User: What surface does this minibinder cover? The target is a PemK/MazF family toxin from a type II toxin-antitoxin system in Sphingomonas.

Target sequence: MATRPRYPVITNPGDVLLCEFGPDPRQPGVYPLAGGPISLPPEMTKQRHAVVIATPSSGLAIIAPFSTRAPVPLKAFHVHIPVGSYPFFSRDSWLKGDMLQVVSRDRLDRLFFNGRHQRAALSAADFKAVRAAALGALGLSRLAPHL

Starting binder sequence: MSEFKKFLKEKGYSDEEIKEIMKAYSKRKITEKKKKAVKFLMELLDKNKLSAAQVQIVLQILFSAS

Advisor: It covers a largely nonpolar patch formed by the target's C-terminal helices and nearby strands and loops, bordered by the target's Arg131 and Arg142. The binder meets it with helices 3 and 4 and its tail. All structures and binding outcomes here are computed, and none has been tested experimentally. Each trial edits the binder and is compared with the parent sequence, the best design up to that point.

User: What happens with Gln60→Phe in helix 4 and Ala65→Gly in the tail?

Advisor: Predicted binding is improved, and both edits are kept. Phe60 lies against the target's Ala54, Pro56 and Ile62, as glutamine does, but a ring plausibly suits these nonpolar neighbors better than an amide. Position 65 trades a faint contact with the target's Pro13 for one with Arg131. Neither edit can be credited alone.

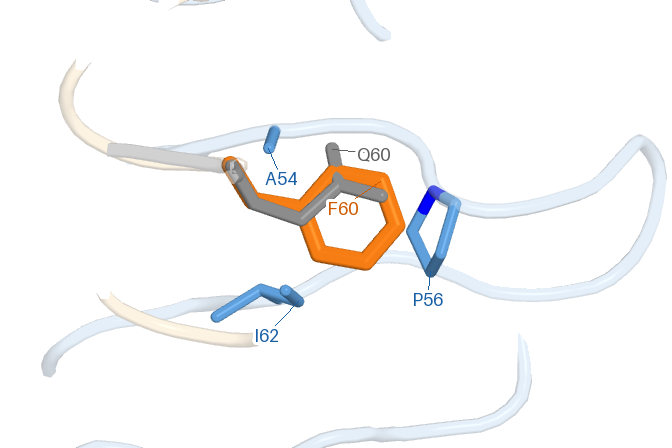
Gln60→Phe beside the target's Ala54, Pro56 and Ile62, with the old side chain gray, the new one orange and target residues blue. These views use one predicted model apiece and draw its polar contacts as dashes; the discussion ignores those that don't recur across predictions.

User: What about Phe60→Tyr with its neighbor Ile61→Tyr?

Advisor: Predicted affinity decreases sharply, and the parent sequence stays. The binder can no longer be placed reliably, so its new contacts are unknown. In the parent sequence, Ile61 nestles against the target's Arg131, Ala134 and Leu135, where a tyrosine may be too bulky.

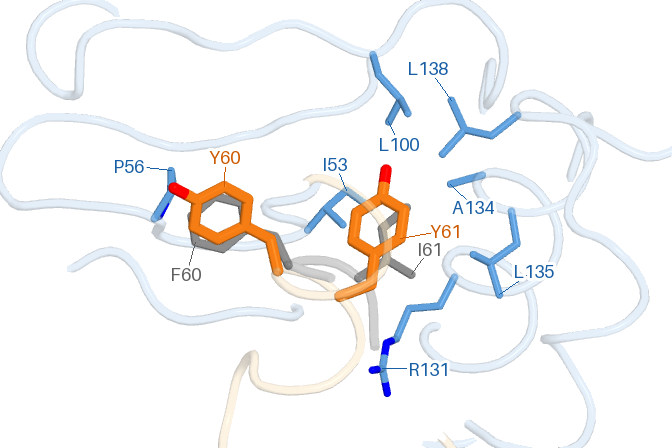
Ile61→Tyr and Phe60→Tyr near the target's Pro56, Arg131, Ala134 and Leu135.

User: And Leu44→Asp in helix 3 with Ile61→Asp?

Advisor: The pair is predicted to destabilize the complex and is dropped. Asp44 forms a salt bridge with the target's Arg142, and Asp61 with Arg131. However, position 44 loses the target's Leu143, and position 61 loses Ala134 and Leu135. The charge pairs apparently do not repay the lost hydrophobic contact.

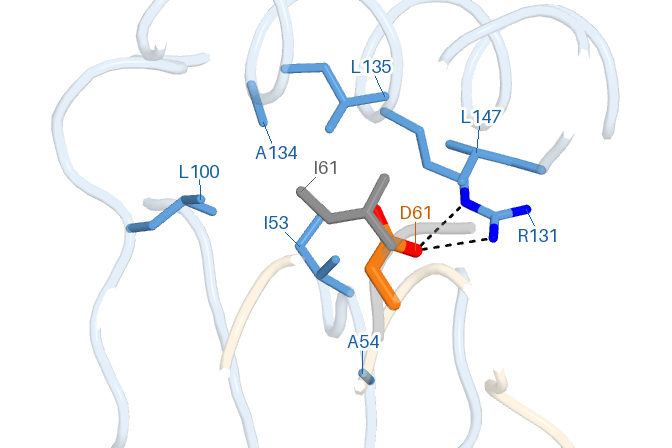
Ile61→Asp among the target's Ile53, Arg131, Ala134 and Leu135.

User: How do Ala37→Val and Leu41→Ala in helix 3 fare with Ile61→Phe?

Advisor: Predicted binding is greatly reduced, with no dependable binding geometry, so none is kept. In the parent sequence, Ala37 rests on the target's His146 and Leu41 on Leu143. Crowding at 37 or 61, or a gap at 41, could each be responsible.

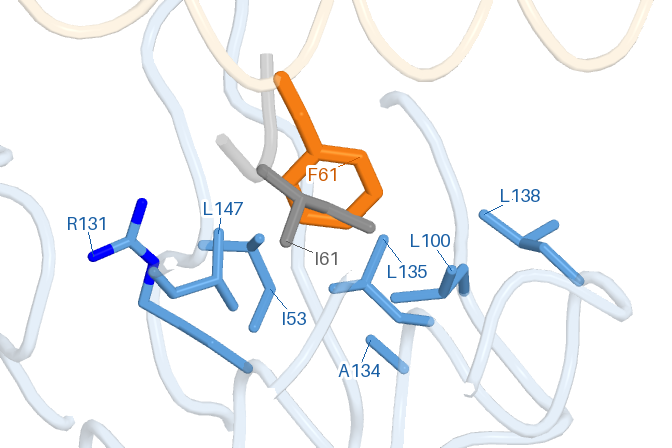
Ile61→Phe surrounded by the target's Ile53, Leu100, Arg131 and Leu135.

User: What do Phe40→Val in helix 3 and Gln54→Arg in helix 4 do?

Advisor: They are predicted to stabilize the complex, and both join the parent sequence. Val40 keeps phenylalanine's contacts with the target's Arg142, Leu143 and His146, so a ring seems unnecessary there. Arg54 lies against the target's Leu138, which glutamine only grazes. The binder's Glu43 also gains a salt bridge to the target's Arg142, perhaps because the helix settles differently.

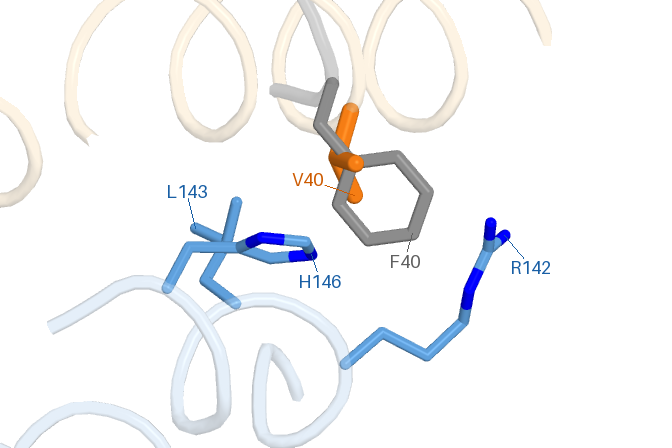
Phe40→Val facing the target's Arg142, Leu143 and His146.

User: What follows from Arg28→Tyr, in a loop, and Ile61→Leu?

Advisor: Predicted affinity increases, and both are carried forward. Leu61 keeps the backbone hydrogen bond to the target's Arg131 and the contact with Leu135, while adding Ile53, Leu100 and Ala134. Leucine branches farther from the backbone than isoleucine and may fill this pocket better. Tyr28 only brushes the target's Ala54, but the binder's Lys27 gains a hydrogen bond to the target's Thr55 backbone, so the gain may be shared.

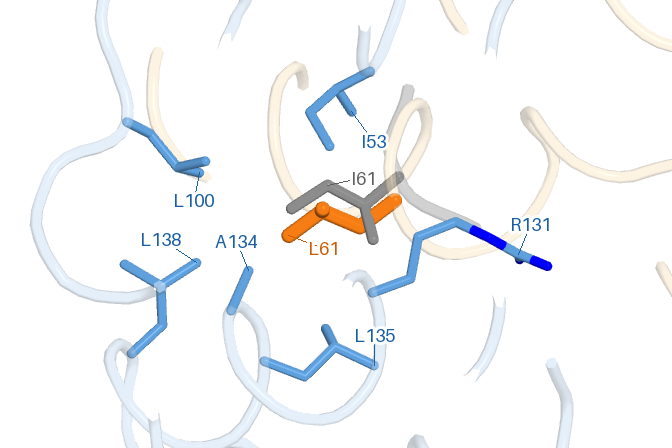
Ile61→Leu amid the target's Ile53, Leu100, Arg131, Ala134 and Leu135.

User: How about Leu44→Val with Ile57→Val in helix 4?

Advisor: These are predicted to destabilize the complex severely and are discarded. No trustworthy arrangement emerges. Leu44 spans the target's Leu140, Arg142 and Leu143, whereas Ile57 makes only glancing contacts, so the shortening at 44 is the likelier cause.

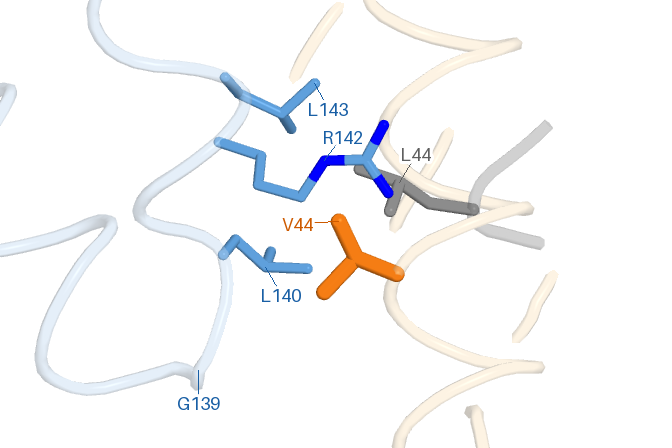
Leu44→Val next to the target's Leu140, Arg142 and Leu143.

User: What about Lys5→Glu in helix 1, Arg54→Thr and Phe60→Tyr?

Advisor: Predicted binding is improved, and all three enter the parent sequence. Tyr60 keeps the target's Ala54, Pro56 and Ile62, Thr54 skims Leu138, and position 5 remains off the interface. The binder's Leu50 gains contact with the target's Leu140, but the contacts single out no edit. Since Tyr60 is tolerated here, Tyr61 becomes the likelier problem in the earlier double-tyrosine trial.

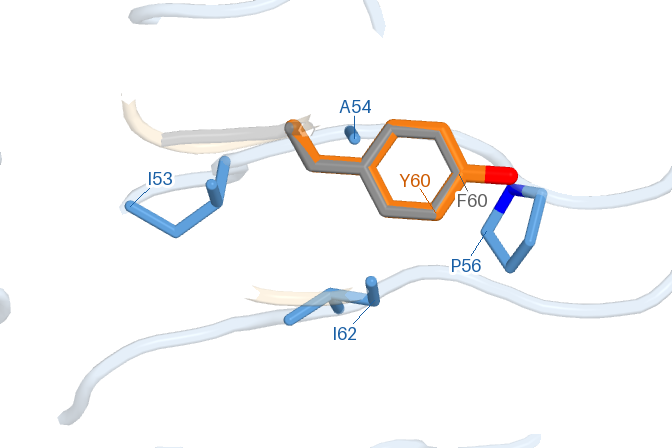
Phe60→Tyr beside the target's Ala54, Pro56 and Ile62.

User: And Lys9→Arg in helix 1 with Lys47→Glu in helix 3?

Advisor: Predicted affinity decreases steeply, so both are left behind. The binder's placement becomes uncertain. Lys47 sits near the target's positively charged Arg142, where glutamate would seem to relieve repulsion, and Lys9 has no lasting target contact. The contacts do not explain this result.

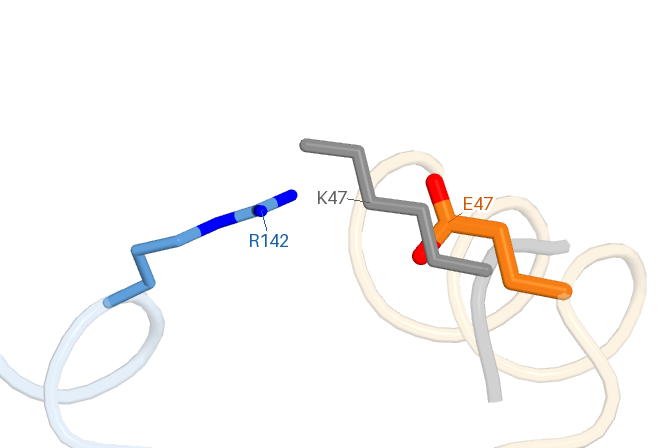
Lys47→Glu near the target's Arg142.

User: What comes of Ile18→Val and Lys23→Ala, both in helix 2?

Advisor: Predicted binding is essentially unchanged, and the parent sequence stands. Neither position touches the target consistently before or after, which probably explains why trimming them matters little.

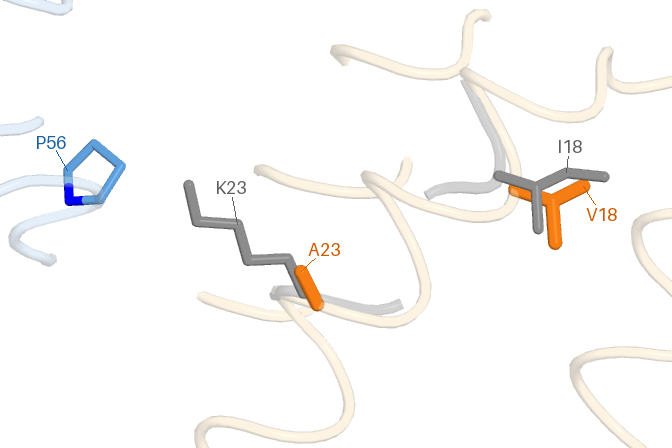
Lys23→Ala and Ile18→Val, shown with the target's Pro56.

User: What about Met42→Glu in helix 3 and Val58→Thr in helix 4?

Advisor: Predicted affinity stays about level, and neither is adopted. Position 42 is off the interface either way. Threonine has nearly valine's shape and preserves its contact with the target's Leu140, so a small polar group seems acceptable at 58.

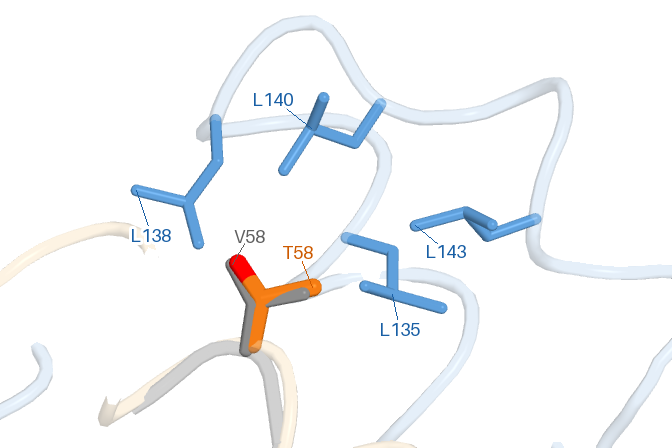
Val58→Thr near the target's Leu135, Leu138, Leu140 and Leu143.

User: How does Val58→Met go with Ser64→Leu in the tail?

Advisor: Predicted binding is strongly reduced, and the edits are set aside. The model cannot settle on a complex. Ser64 fits against the target's Pro13 and Phe127 and hydrogen-bonds to the Ile53 backbone. Leucine lacks its hydroxyl and adds bulk, while methionine may crowd the target's Leu140.

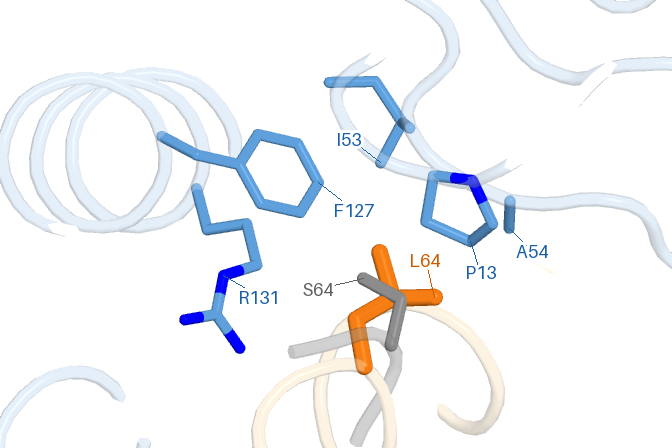
Ser64→Leu among the target's Pro13, Ile53 and Phe127.

User: And Val58→Tyr with Gly65→Asp?

Advisor: A large decrease in affinity is predicted, so the parent sequence remains. There is no credible docked structure to inspect. Tyrosine may overfill valine's place against the target's Leu140, or aspartate may constrain the tail where glycine lightly meets the target's Phe127 and Arg131.

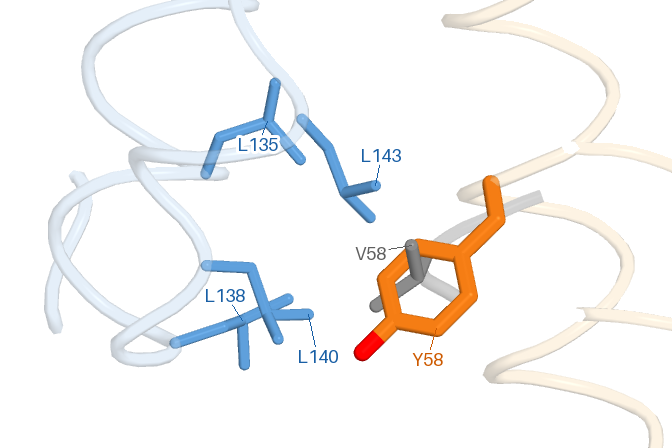
Val58→Tyr facing the target's Leu135, Leu138, Leu140 and Leu143.

User: What happens with Thr54→Ser and Leu61→Ile?

Advisor: Predicted binding is reduced, and neither is retained. Ile61 still meets the target's Arg131 and Leu135 but gives up Ile53, Leu100 and Ala134, mirroring the earlier gain with leucine. Ser54 loses a faint contact with the target's Leu138, which may contribute.

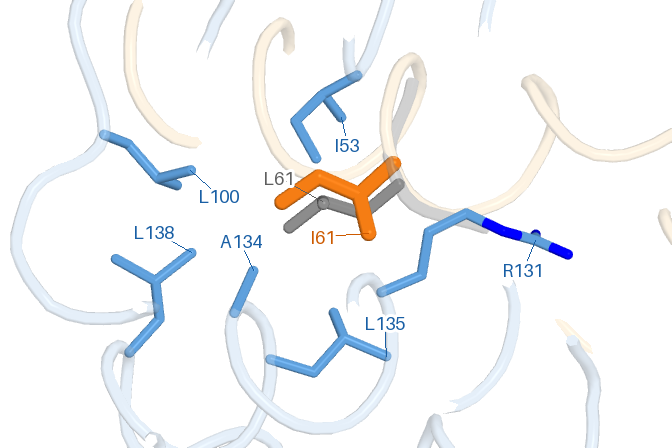
Leu61→Ile amid the target's Ile53, Leu100, Arg131, Ala134 and Leu135.

User: How about Leu44→Ile and Leu61→Glu?

Advisor: This combination is predicted to destabilize the complex greatly and is rejected. Ile44 keeps all of leucine's target partners. Glu61 retains only the target's Ile53, losing the rest of the pocket and the backbone hydrogen bond to Arg131. A charge in this hydrophobic site is the likelier cause.

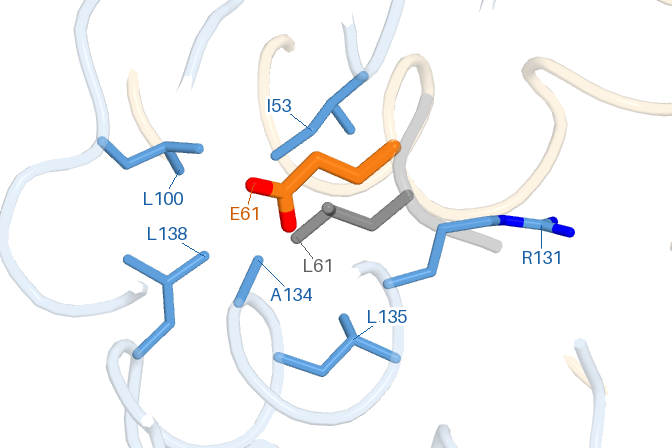
Leu61→Glu near the target's Ile53, Leu100, Arg131 and Leu135.

User: What does Ala37→Tyr do alongside Leu61→Ile?

Advisor: Predicted affinity decreases drastically, leaving the parent sequence in place. The binder finds no reliable position. Other designs with Ile61 do dock, so suspicion falls on Tyr37, which may not fit where alanine meets the target's His146.

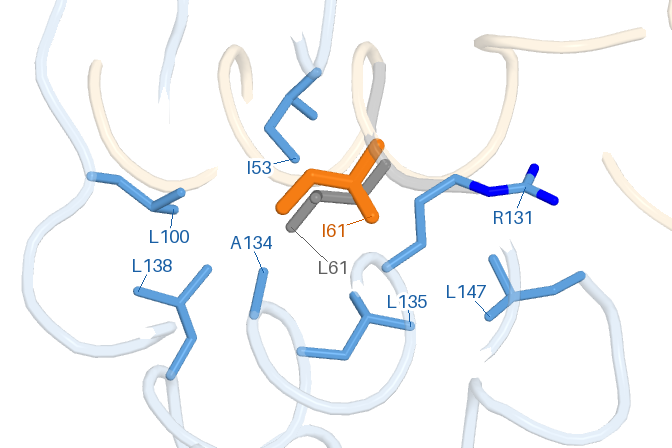
Leu61→Ile with the target's Ile53, Leu100, Arg131 and Leu135.

User: And Tyr60→His with Leu62→Val, both in helix 4?

Advisor: Predicted binding is about the same, and the edits are not taken up. His60 covers the target's Ala54, Pro56 and Ile62 as tyrosine does, suggesting that various flat rings serve. Val62 keeps the target's Leu143 and adds a backbone hydrogen bond to Arg131, with no net benefit.

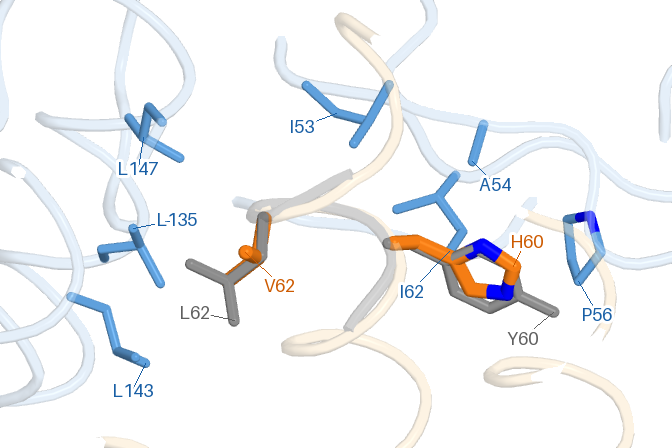
Tyr60→His and Leu62→Val near the target's Ala54, Pro56, Ile62 and Leu143.

User: What about Lys27→Tyr in helix 2 and Ser64→Gly?

Advisor: They are predicted to destabilize the complex and are not kept. Two hydrogen bonds to the target's backbone disappear, from Lys27 to Thr55 and from Ser64 to Ile53. Tyr27 merely skirts the target's Thr55, and Gly64 has only slight contact with Pro13 and Phe127. Either loss could matter.

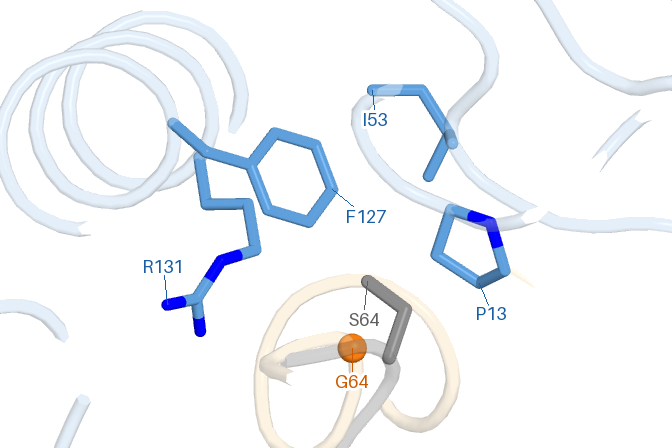
Ser64→Gly beside the target's Pro13, Ile53 and Phe127.

User: How do Leu41→Trp and Ser64→Ile turn out?

Advisor: Predicted binding is heavily reduced, and the parent sequence holds. Trp41 still touches the target's Leu143, and Ile64 its Pro13 and Phe127, but the hydrogen bond to the target's Ile53 is gone. The binder's Val40, Leu50 and Leu61 each lose a contact too, suggesting that the added bulk shifts the binder.

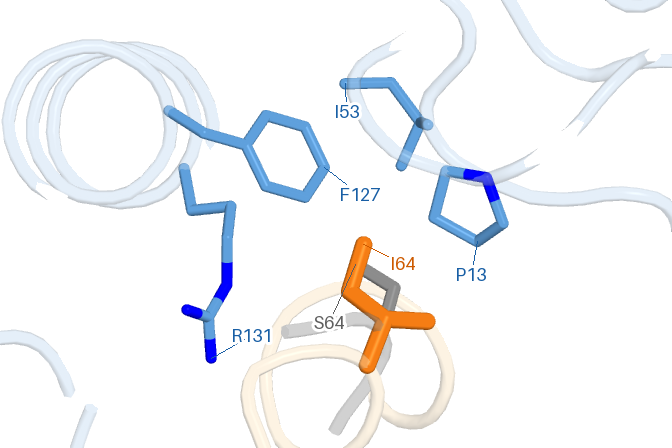
Ser64→Ile against the target's Pro13, Ile53 and Phe127.

User: Which design is best overall?

Advisor: It is the one from the trial of Lys5→Glu, Arg54→Thr and Phe60→Tyr, which also carries Tyr28, Val40, Leu61 and Gly65. Its predicted binding is greatly improved over the start, and its interface is modelled with confidence.

Final binder sequence: MSEFEKFLKEKGYSDEEIKEIMKAYSKYKITEKKKKAVKVLMELLDKNKLSAATVQIVLYLLFSGS

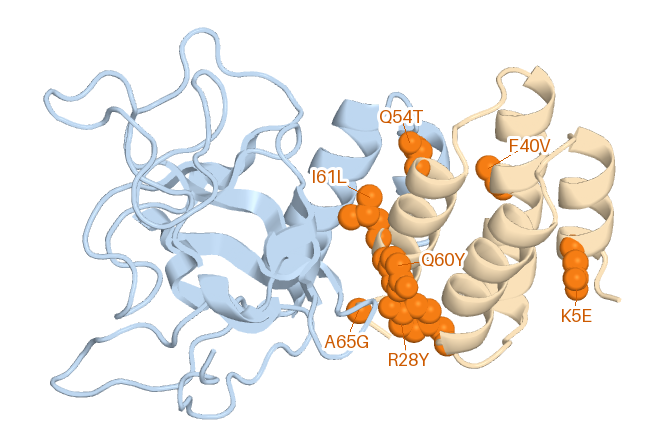
The whole final complex, with the target pale blue, the binder pale orange and side chains that differ from the start as orange spheres.

User: So what does this target want from a binder?

Advisor: The predictions favor closely fitting hydrophobic side chains, though edits made in groups leave each preference an inference. Binder position 61 does best with leucine, in the pocket of the target's Ile53, Leu100, Arg131, Ala134 and Leu135. Position 60 suits an aromatic ring over the target's Ala54, Pro56 and Ile62. Leucines at 41 and 44, with a compact residue at 58, cover the target's Leu140 and Leu143, while Ala37 and Val40 meet its His146.

Around this core, the predictions favor keeping the binder's Ser64 and Lys27 for their hydrogen bonds to the target's backbone, Glu43 for its salt bridge, and Lys47 despite the neighboring positive charge. They disfavor rings or acids at 61, shorter side chains at 44, and added bulk at 37, 41, 58 or 64.